The starting design is a 93-residue minibinder that rests against its target, a HAD family hydrolase from Myroides, mainly through its second and fourth helices.

Target sequence: MRVSFDFDGTLTEAEVAQYAKELTNKGIDVFIVTGRYNELLCAMNGGGSNDDLFLLADKIGITHKHIIFTNRADKSYTIGGSGLIWHLDDDLNALNDINRYSDVKGIWIGEDNWKEQCDKLIKEASI

Starting binder: DKESVKEVKKLAKKAVKKGKEATTSDELKEIGHKFTKEIVEVIEKSDDPKKLAEIMYREGALFLVLTVINTLRLKGNNDIADAIEEELEKMMQ

Modelled complex:
């Protein structure tokens, strides 16, 4: 089973990072899908850094190959047809596009019950 | 194989043409979704994904190459994604 999280404003929250770690420990394939520039484009665009992201991925247990950079492109292009169960994000515009243009369920971190929604979909996919 | 080459070349040309004709964000999103899905399916069946990436790059479909790499990784096809990414880096030098 495969799921994804945004980084900025999502995994940067301690509760969300802990949840992602719990899912990884259960053997769920957890991905990070971020609009950030990758290492190549950071170098070309004045040397932005993803060190914070890589360090958090290491703490959670997410392999760096599961870190997906869209380089400012719409996440829905990448997420569409991926087979992810859900994507958790704080950006309502990105979630609207994911829900409108793909079969992946976009879940908003601002919902009080976001974790229950995520857990429900994992349980439904496992049956 | 020769079938995959013909199909990817056709898809890349169509995507570039429709992308140039697009006037709204919604049109670009629909183009991106459609062609990414179709190209990933062809690449997954191919015995030469590096050649297909070269063709897409030559047709001016860099955006699609980047998106296809990402989708392949999300699907768990890391070996194919790595091969395409390596080829792209060579072509961009």
């Amino acid at each position: 089973m495969r799921v994804s999280f945004d980084f900025d404003g999502t995994l940067t929250e301690a509760e969300v990072a802990q949840y992602a770690k719990e899912l990884t420990n259960k053997g769920i394939d957890v991905f990070i899908v971020t609009g950030r520039y990758n290492e190549l484009l950071c170098a070309m665009n004045g040397g932005g850094s993803n060190d914070d992201l890589f360090l958090l991925a290491d703490k959670i247990g997410i392999t760096h190959k599961h870190i997906i950079f869209t380089n400012r492109a719409d996440k829905s292009y990448t997420i569409g047809g991926s087979g992810l169960i859900w994507h958790l994000d704080d950006d309502l515009n990105a979630l609207n596009d994911i829900n409108r243009y793909s079969d992946v369920k976009g879940i908003w971190i601002g919902e009080d019950n976001w974790k229950e929604q995520c857990d429900k979909l994992i349980k439904e996919a496992s049956i | 194989d020769k079938e995959s080459v013909k199909e990817v070349k056709k898809l890349a040309k169509k995507a570039v043409k429709k992308g140039k004709e697009a006037t709204t964000s919604d049109e670009l999103k629909e183009i991106g979704h459609k062609f990414t899905k179709e190209i990933v399916e062809v690449i997954e069946k191919s015995d030469d994904p590096k050649k297909l990436a070269e063709i897409m790059y030559r047709e001016g479909a860099l955006f699609l190459v980047l998106t296809v790499i990402n989708t392949l990784r999300l699907k768990g096809n890391n070996d194919i994604a790595d091969a395409i990414e390596e080829e792209l880096e060579k072509m961009m030098q």

On binder helix 2, Asp26, Lys29 and His33 meet a patch around the target's Ser76, Tyr77, Asp97 and Tyr101. Helix 4 runs past target Tyr77 and Thr78 and sets Leu74 among mostly nonpolar residues, while Asp82 on helix 5 pairs with target Lys65.

Nothing here has been measured: structures and binding effects alike come from a model. Each step mutates the parent, meaning the best design so far.

## Step 1: Arg73

What happens when Arg73Trp puts an aromatic ring on binder helix 4? Predicted affinity decreases. The arginine lies against target Ile68, near the like charge of Lys65. Removing that repulsion sounds helpful, but the variant cannot be placed reliably, perhaps because tryptophan is too broad and rigid for the site.

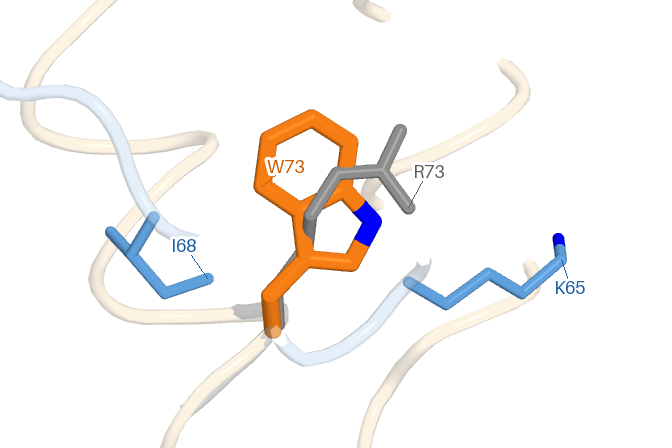
Arg73Trp, with the old side chain in gray, the new one in orange, and target Lys65 and Ile68 in blue. In every panel, a dashed line is a polar contact in that particular model; the text follows the consensus of the predictions, so the two can differ.

## Step 2: His33

Can glutamine stand in for histidine on binder helix 2? His33Gln is predicted to destabilize the complex. The histidine hydrogen-bonds to target Ser76 and nestles against Tyr77 and Tyr101. Glutamine can form hydrogen bonds too, yet no dependable binding arrangement emerges, which suggests that the ring's shape matters.

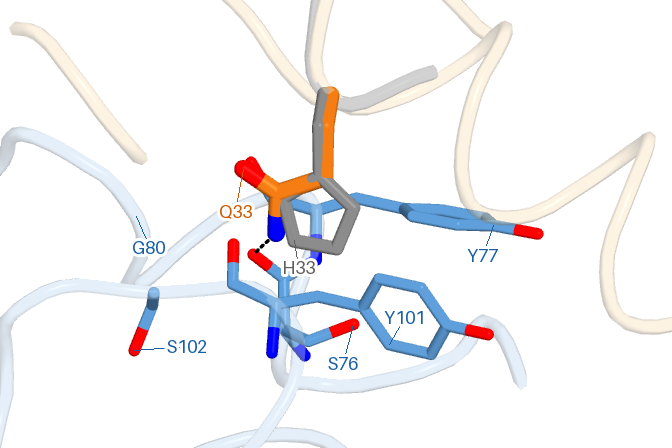
His33Gln beside target Ser76, Tyr77 and Tyr101.

## Step 3: Phe63

How does the binder respond to Phe63Leu on helix 4? Predicted affinity holds about level, and the parent stays. Phenylalanine touches target Ala73 and Tyr77, whereas leucine makes no lasting contact, so that packing seems to contribute little.

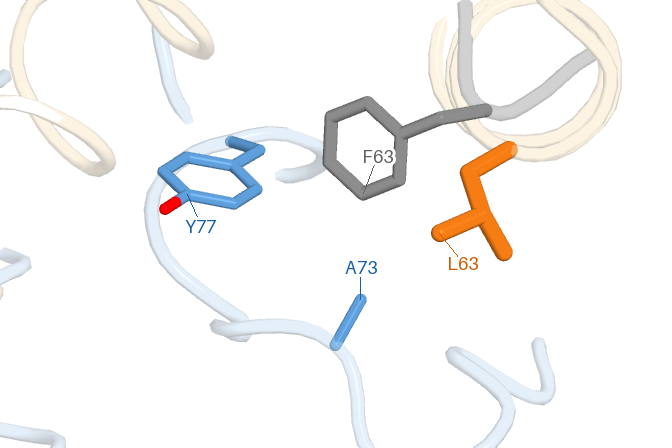
Phe63Leu with target Ala73 and Tyr77.

## Step 4: Glu30

Does reversing a charge on binder helix 2 matter? Glu30Lys leaves predicted affinity essentially unchanged and is not kept. Glutamate only grazes target Tyr101, while lysine leans against it. Elsewhere, binder Phe63 loses touch with target Ala73.

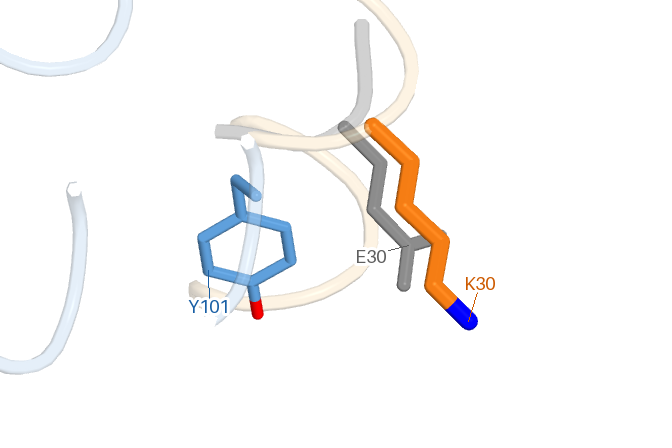
Glu30Lys next to target Tyr101.

## Step 5: His33 and Leu74

What if the binder takes His33Leu and Leu74Gln together? The pair is predicted to destabilize the complex severely, and its position on the target becomes uncertain. Leucine cannot reproduce histidine's hydrogen bonds to target Ser76, and glutamine brings a polar group to a position surrounded by target Phe31, Ile68, Ile79 and Leu84. Either could be costly, and this step cannot separate them.

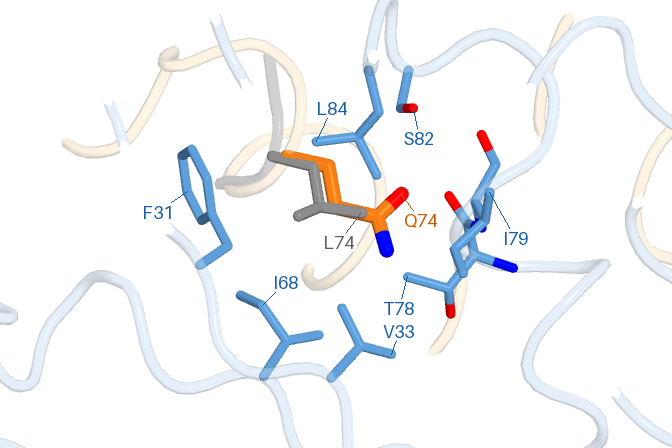
Leu74Gln, with the variant overlaid on the parent's pose, among target residues including Phe31, Ile68 and Leu84.

## Step 6: Asp26

What does a longer acid do on binder helix 2? Asp26Glu makes no appreciable difference to predicted affinity, so aspartate stays. Glutamate keeps the hydrogen bond to target Tyr101 and adds a salt bridge to Arg100. Surface ion pairs compete with water, which may explain the lack of gain.

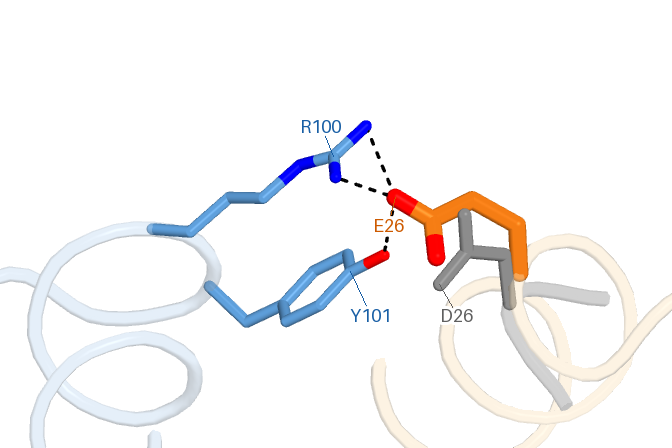
Asp26Glu with target Arg100 and Tyr101.

## Step 7: Asn70

Can a nonpolar side chain of similar size replace this asparagine on binder helix 4? With Asn70Leu, predicted affinity decreases sharply. Asparagine fits against target Ile68 and Thr78 and hydrogen-bonds to the backbone of Phe69. Leucine cannot make that bond, a plausible reason why the variant finds no convincing fit.

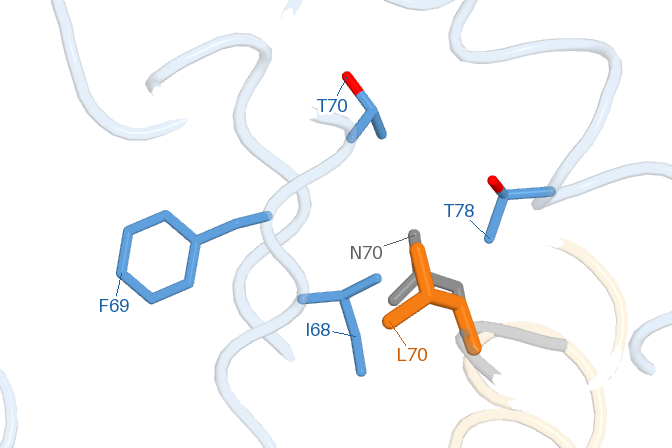
Asn70Leu near target Ile68, Phe69 and Thr78.

## Step 8: Thr71

And a similar swap next door, Thr71Val? This mutation is predicted to stabilize the complex, and the variant becomes the parent. The binder's threonine hydrogen-bonds to the backbone of target Thr78, while valine, nearly identical in shape, packs against that residue. The hydroxyl's bond may not have repaid the cost of shedding water.

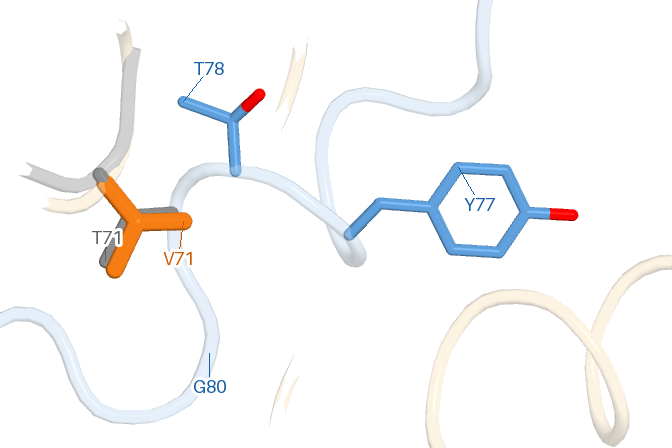
Thr71Val alongside target Tyr77, Thr78 and Gly80.

## Step 9: Thr67

Is there room for Thr67Phe, a turn away on binder helix 4? The mutation is predicted to destabilize the complex greatly. Threonine already sits against target Tyr77, and the phenylalanine variant has no trustworthy pose. The larger ring probably crowds a close fit.

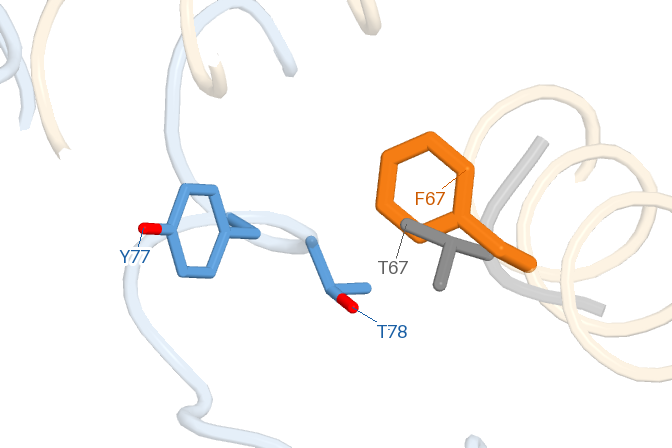
Thr67Phe beside target Tyr77 and Thr78.

## Step 10: Lys75

What comes of Lys75Tyr, farther along the same helix? Predicted affinity decreases. Lysine contacts target Ser82, and tyrosine keeps that contact while adding packing and a hydrogen bond to the backbone of Gly81. Meanwhile, binder Phe63 parts from target Ala73 and Tyr77. Those contacts look dispensable in step 3, so the decline has no clear explanation.

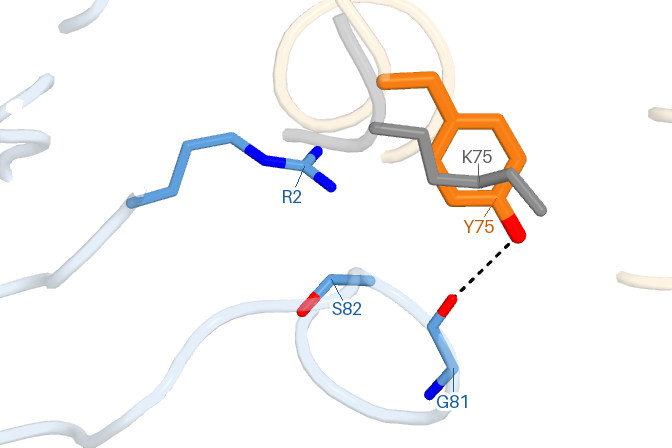
Lys75Tyr with target Arg2, Gly81 and Ser82.

## Step 11: Thr36

How does Thr36Val fare on binder helix 2? Predicted affinity increases, and the mutation joins Thr71Val in the parent. Both side chains merely brush target Tyr77, and binder Lys29 loses its salt bridge to target Asp74 and its packing against Tyr77 and Asp97. The contacts do not account for the gain.

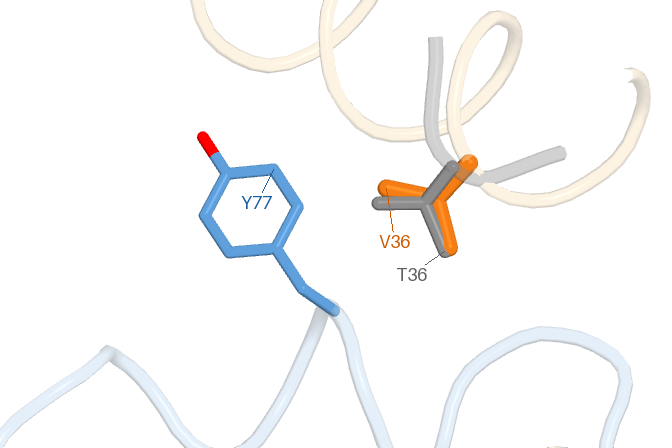
Thr36Val near target Tyr77.

## Step 12: Asp82

What follows when Asp82Tyr removes a charge from binder helix 5? There is a large decrease in predicted affinity. The salt bridge to target Lys65 disappears, and tyrosine finds no steady partner. Binder Arg73 also ceases to sit near that lysine, but any relief from repulsion apparently falls short of replacing the ion pair.

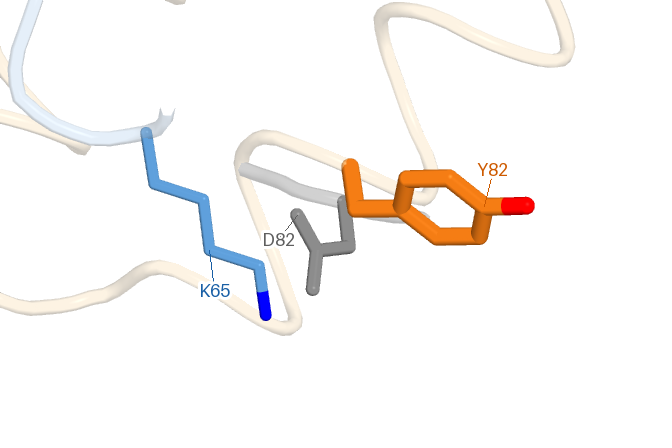
Asp82Tyr and target Lys65.

## Step 13: Glu30 and Leu66

How do Glu30Val on binder helix 2 and Leu66His on helix 4 combine? Together they are predicted to destabilize the complex strongly. Valine preserves the packing that Glu30 now has with target Tyr101, and histidine skims target Asn38 and Asn71, much as leucine skims Asn71. Farther off, binder Asp82 loses its salt bridge to target Lys65, and binder Met92 leaves target Leu40. These losses may matter, though neither mutation can be singled out.

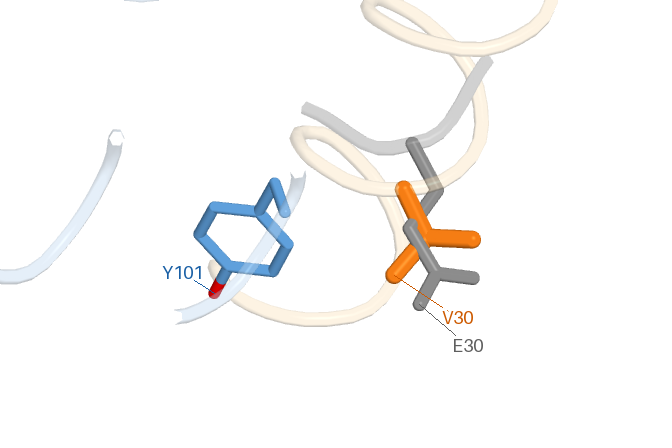
Glu30Val beside target Tyr101.

## Step 14: Glu30 and Leu74

What about pairing Glu30Phe with Leu74Ile in the binder? Predicted affinity increases, and both pass into the parent. Phenylalanine takes over the contact with target Tyr101. Isoleucine retains the backbone hydrogen bond to target Arg2 and the packing against Phe31, Ile68, Ser82 and Leu84, but gives up Val33 and Thr78.

New hydrogen bonds also link binder Asn70 to target Thr78 and the backbone of binder Lys75 to target Arg2. Helix 4 may be seated better, but the credit belongs to the pair.

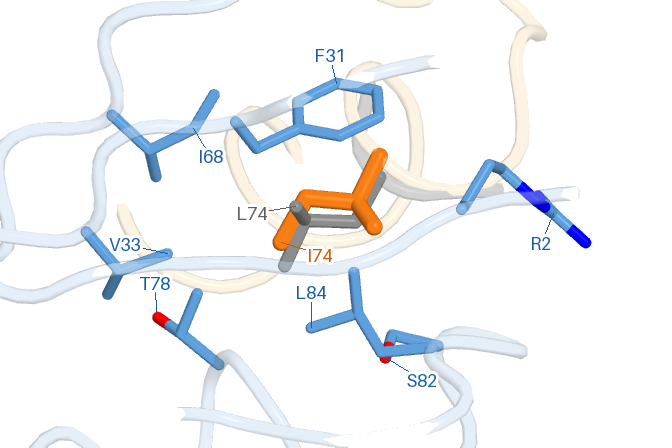
Leu74Ile among target residues including Arg2, Phe31, Ile68 and Leu84.

## Step 15: Gly32

Can this glycine on binder helix 2 accept a side chain? Gly32Ile brings a steep decrease in predicted affinity. Glycine makes only glancing contact with target Tyr77, and the variant's placement is unresolved. The added bulk could disturb either the interface or the binder's own packing.

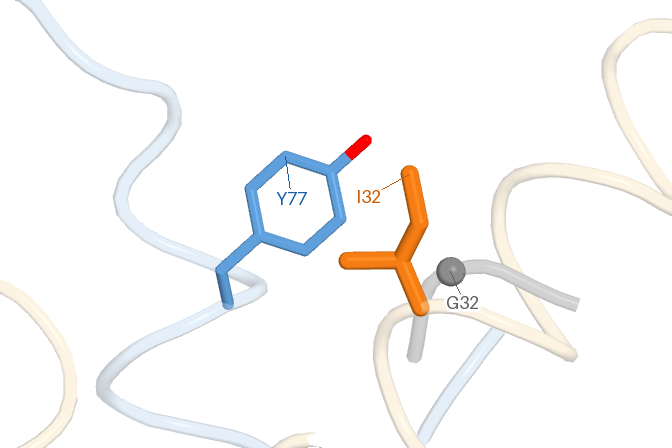
Gly32Ile next to target Tyr77.

## Step 16: Ile43

What is the effect of trimming a side chain on binder helix 2 with Ile43Ala? It is predicted to destabilize the complex heavily. Neither residue stays in contact with the target, so the cause is presumably indirect, such as weaker support for the binder's fold.

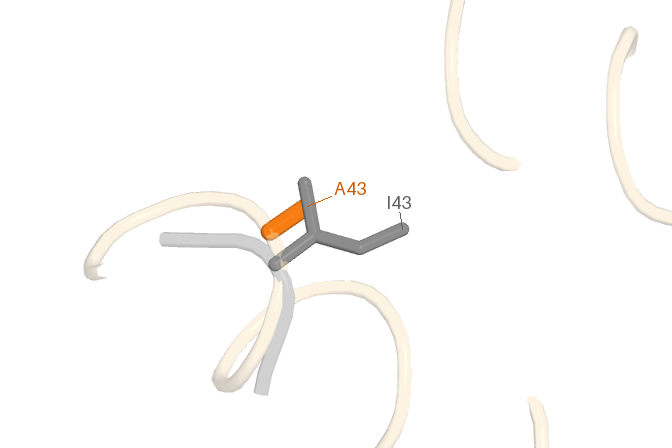
Ile43Ala, with no target residue close enough to be drawn.

## The resulting design

The best design overall carries Glu30Phe, Thr36Val, Thr71Val and Leu74Ile. Its predicted affinity is far above that of the starting design, and its interface is modelled with confidence.

Final binder: DKESVKEVKKLAKKAVKKGKEATTSDELKFIGHKFVKEIVEVIEKSDDPKKLAEIMYREGALFLVLTVINVLRIKGNNDIADAIEEELEKMMQ

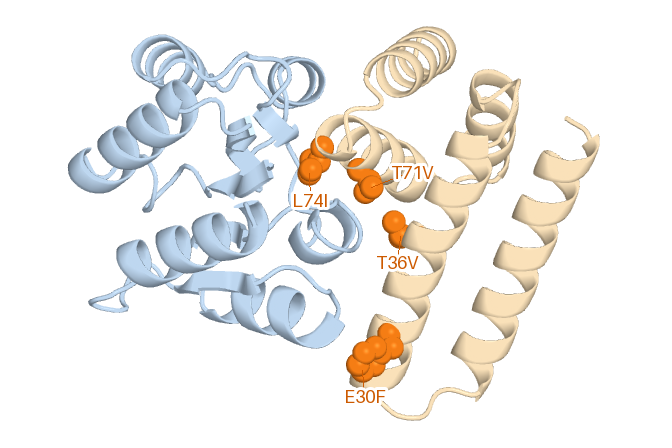
The final complex, with the target in pale blue, the binder in pale orange, and side chains that differ from the start as orange spheres.

## What this target wants

Along binder helix 4, the predictions favor a compact Thr67 against target Tyr77, Asn70 bonded to the target's Phe69 backbone, and a small nonpolar Val71 against target Thr78. Binder position 74 suits an aliphatic side chain among target Phe31, Ile68 and Leu84. Near target Lys65, they favor keeping the binder's acidic Asp82, and arginine over tryptophan at position 73.

On helix 2, they favor His33 for its combination of ring packing and hydrogen bonding, and valine over threonine at position 36. Binder Asp26 and Lys29 complement target Arg100 and Asp97, while position 30 accommodates quite different side chains against target Tyr101.

The predictions argue against adding bulk at binder positions 32 and 67, placing tyrosine at 75 or 82, making Asn70 nonpolar, and cutting back Ile43, even though it lies outside the interface.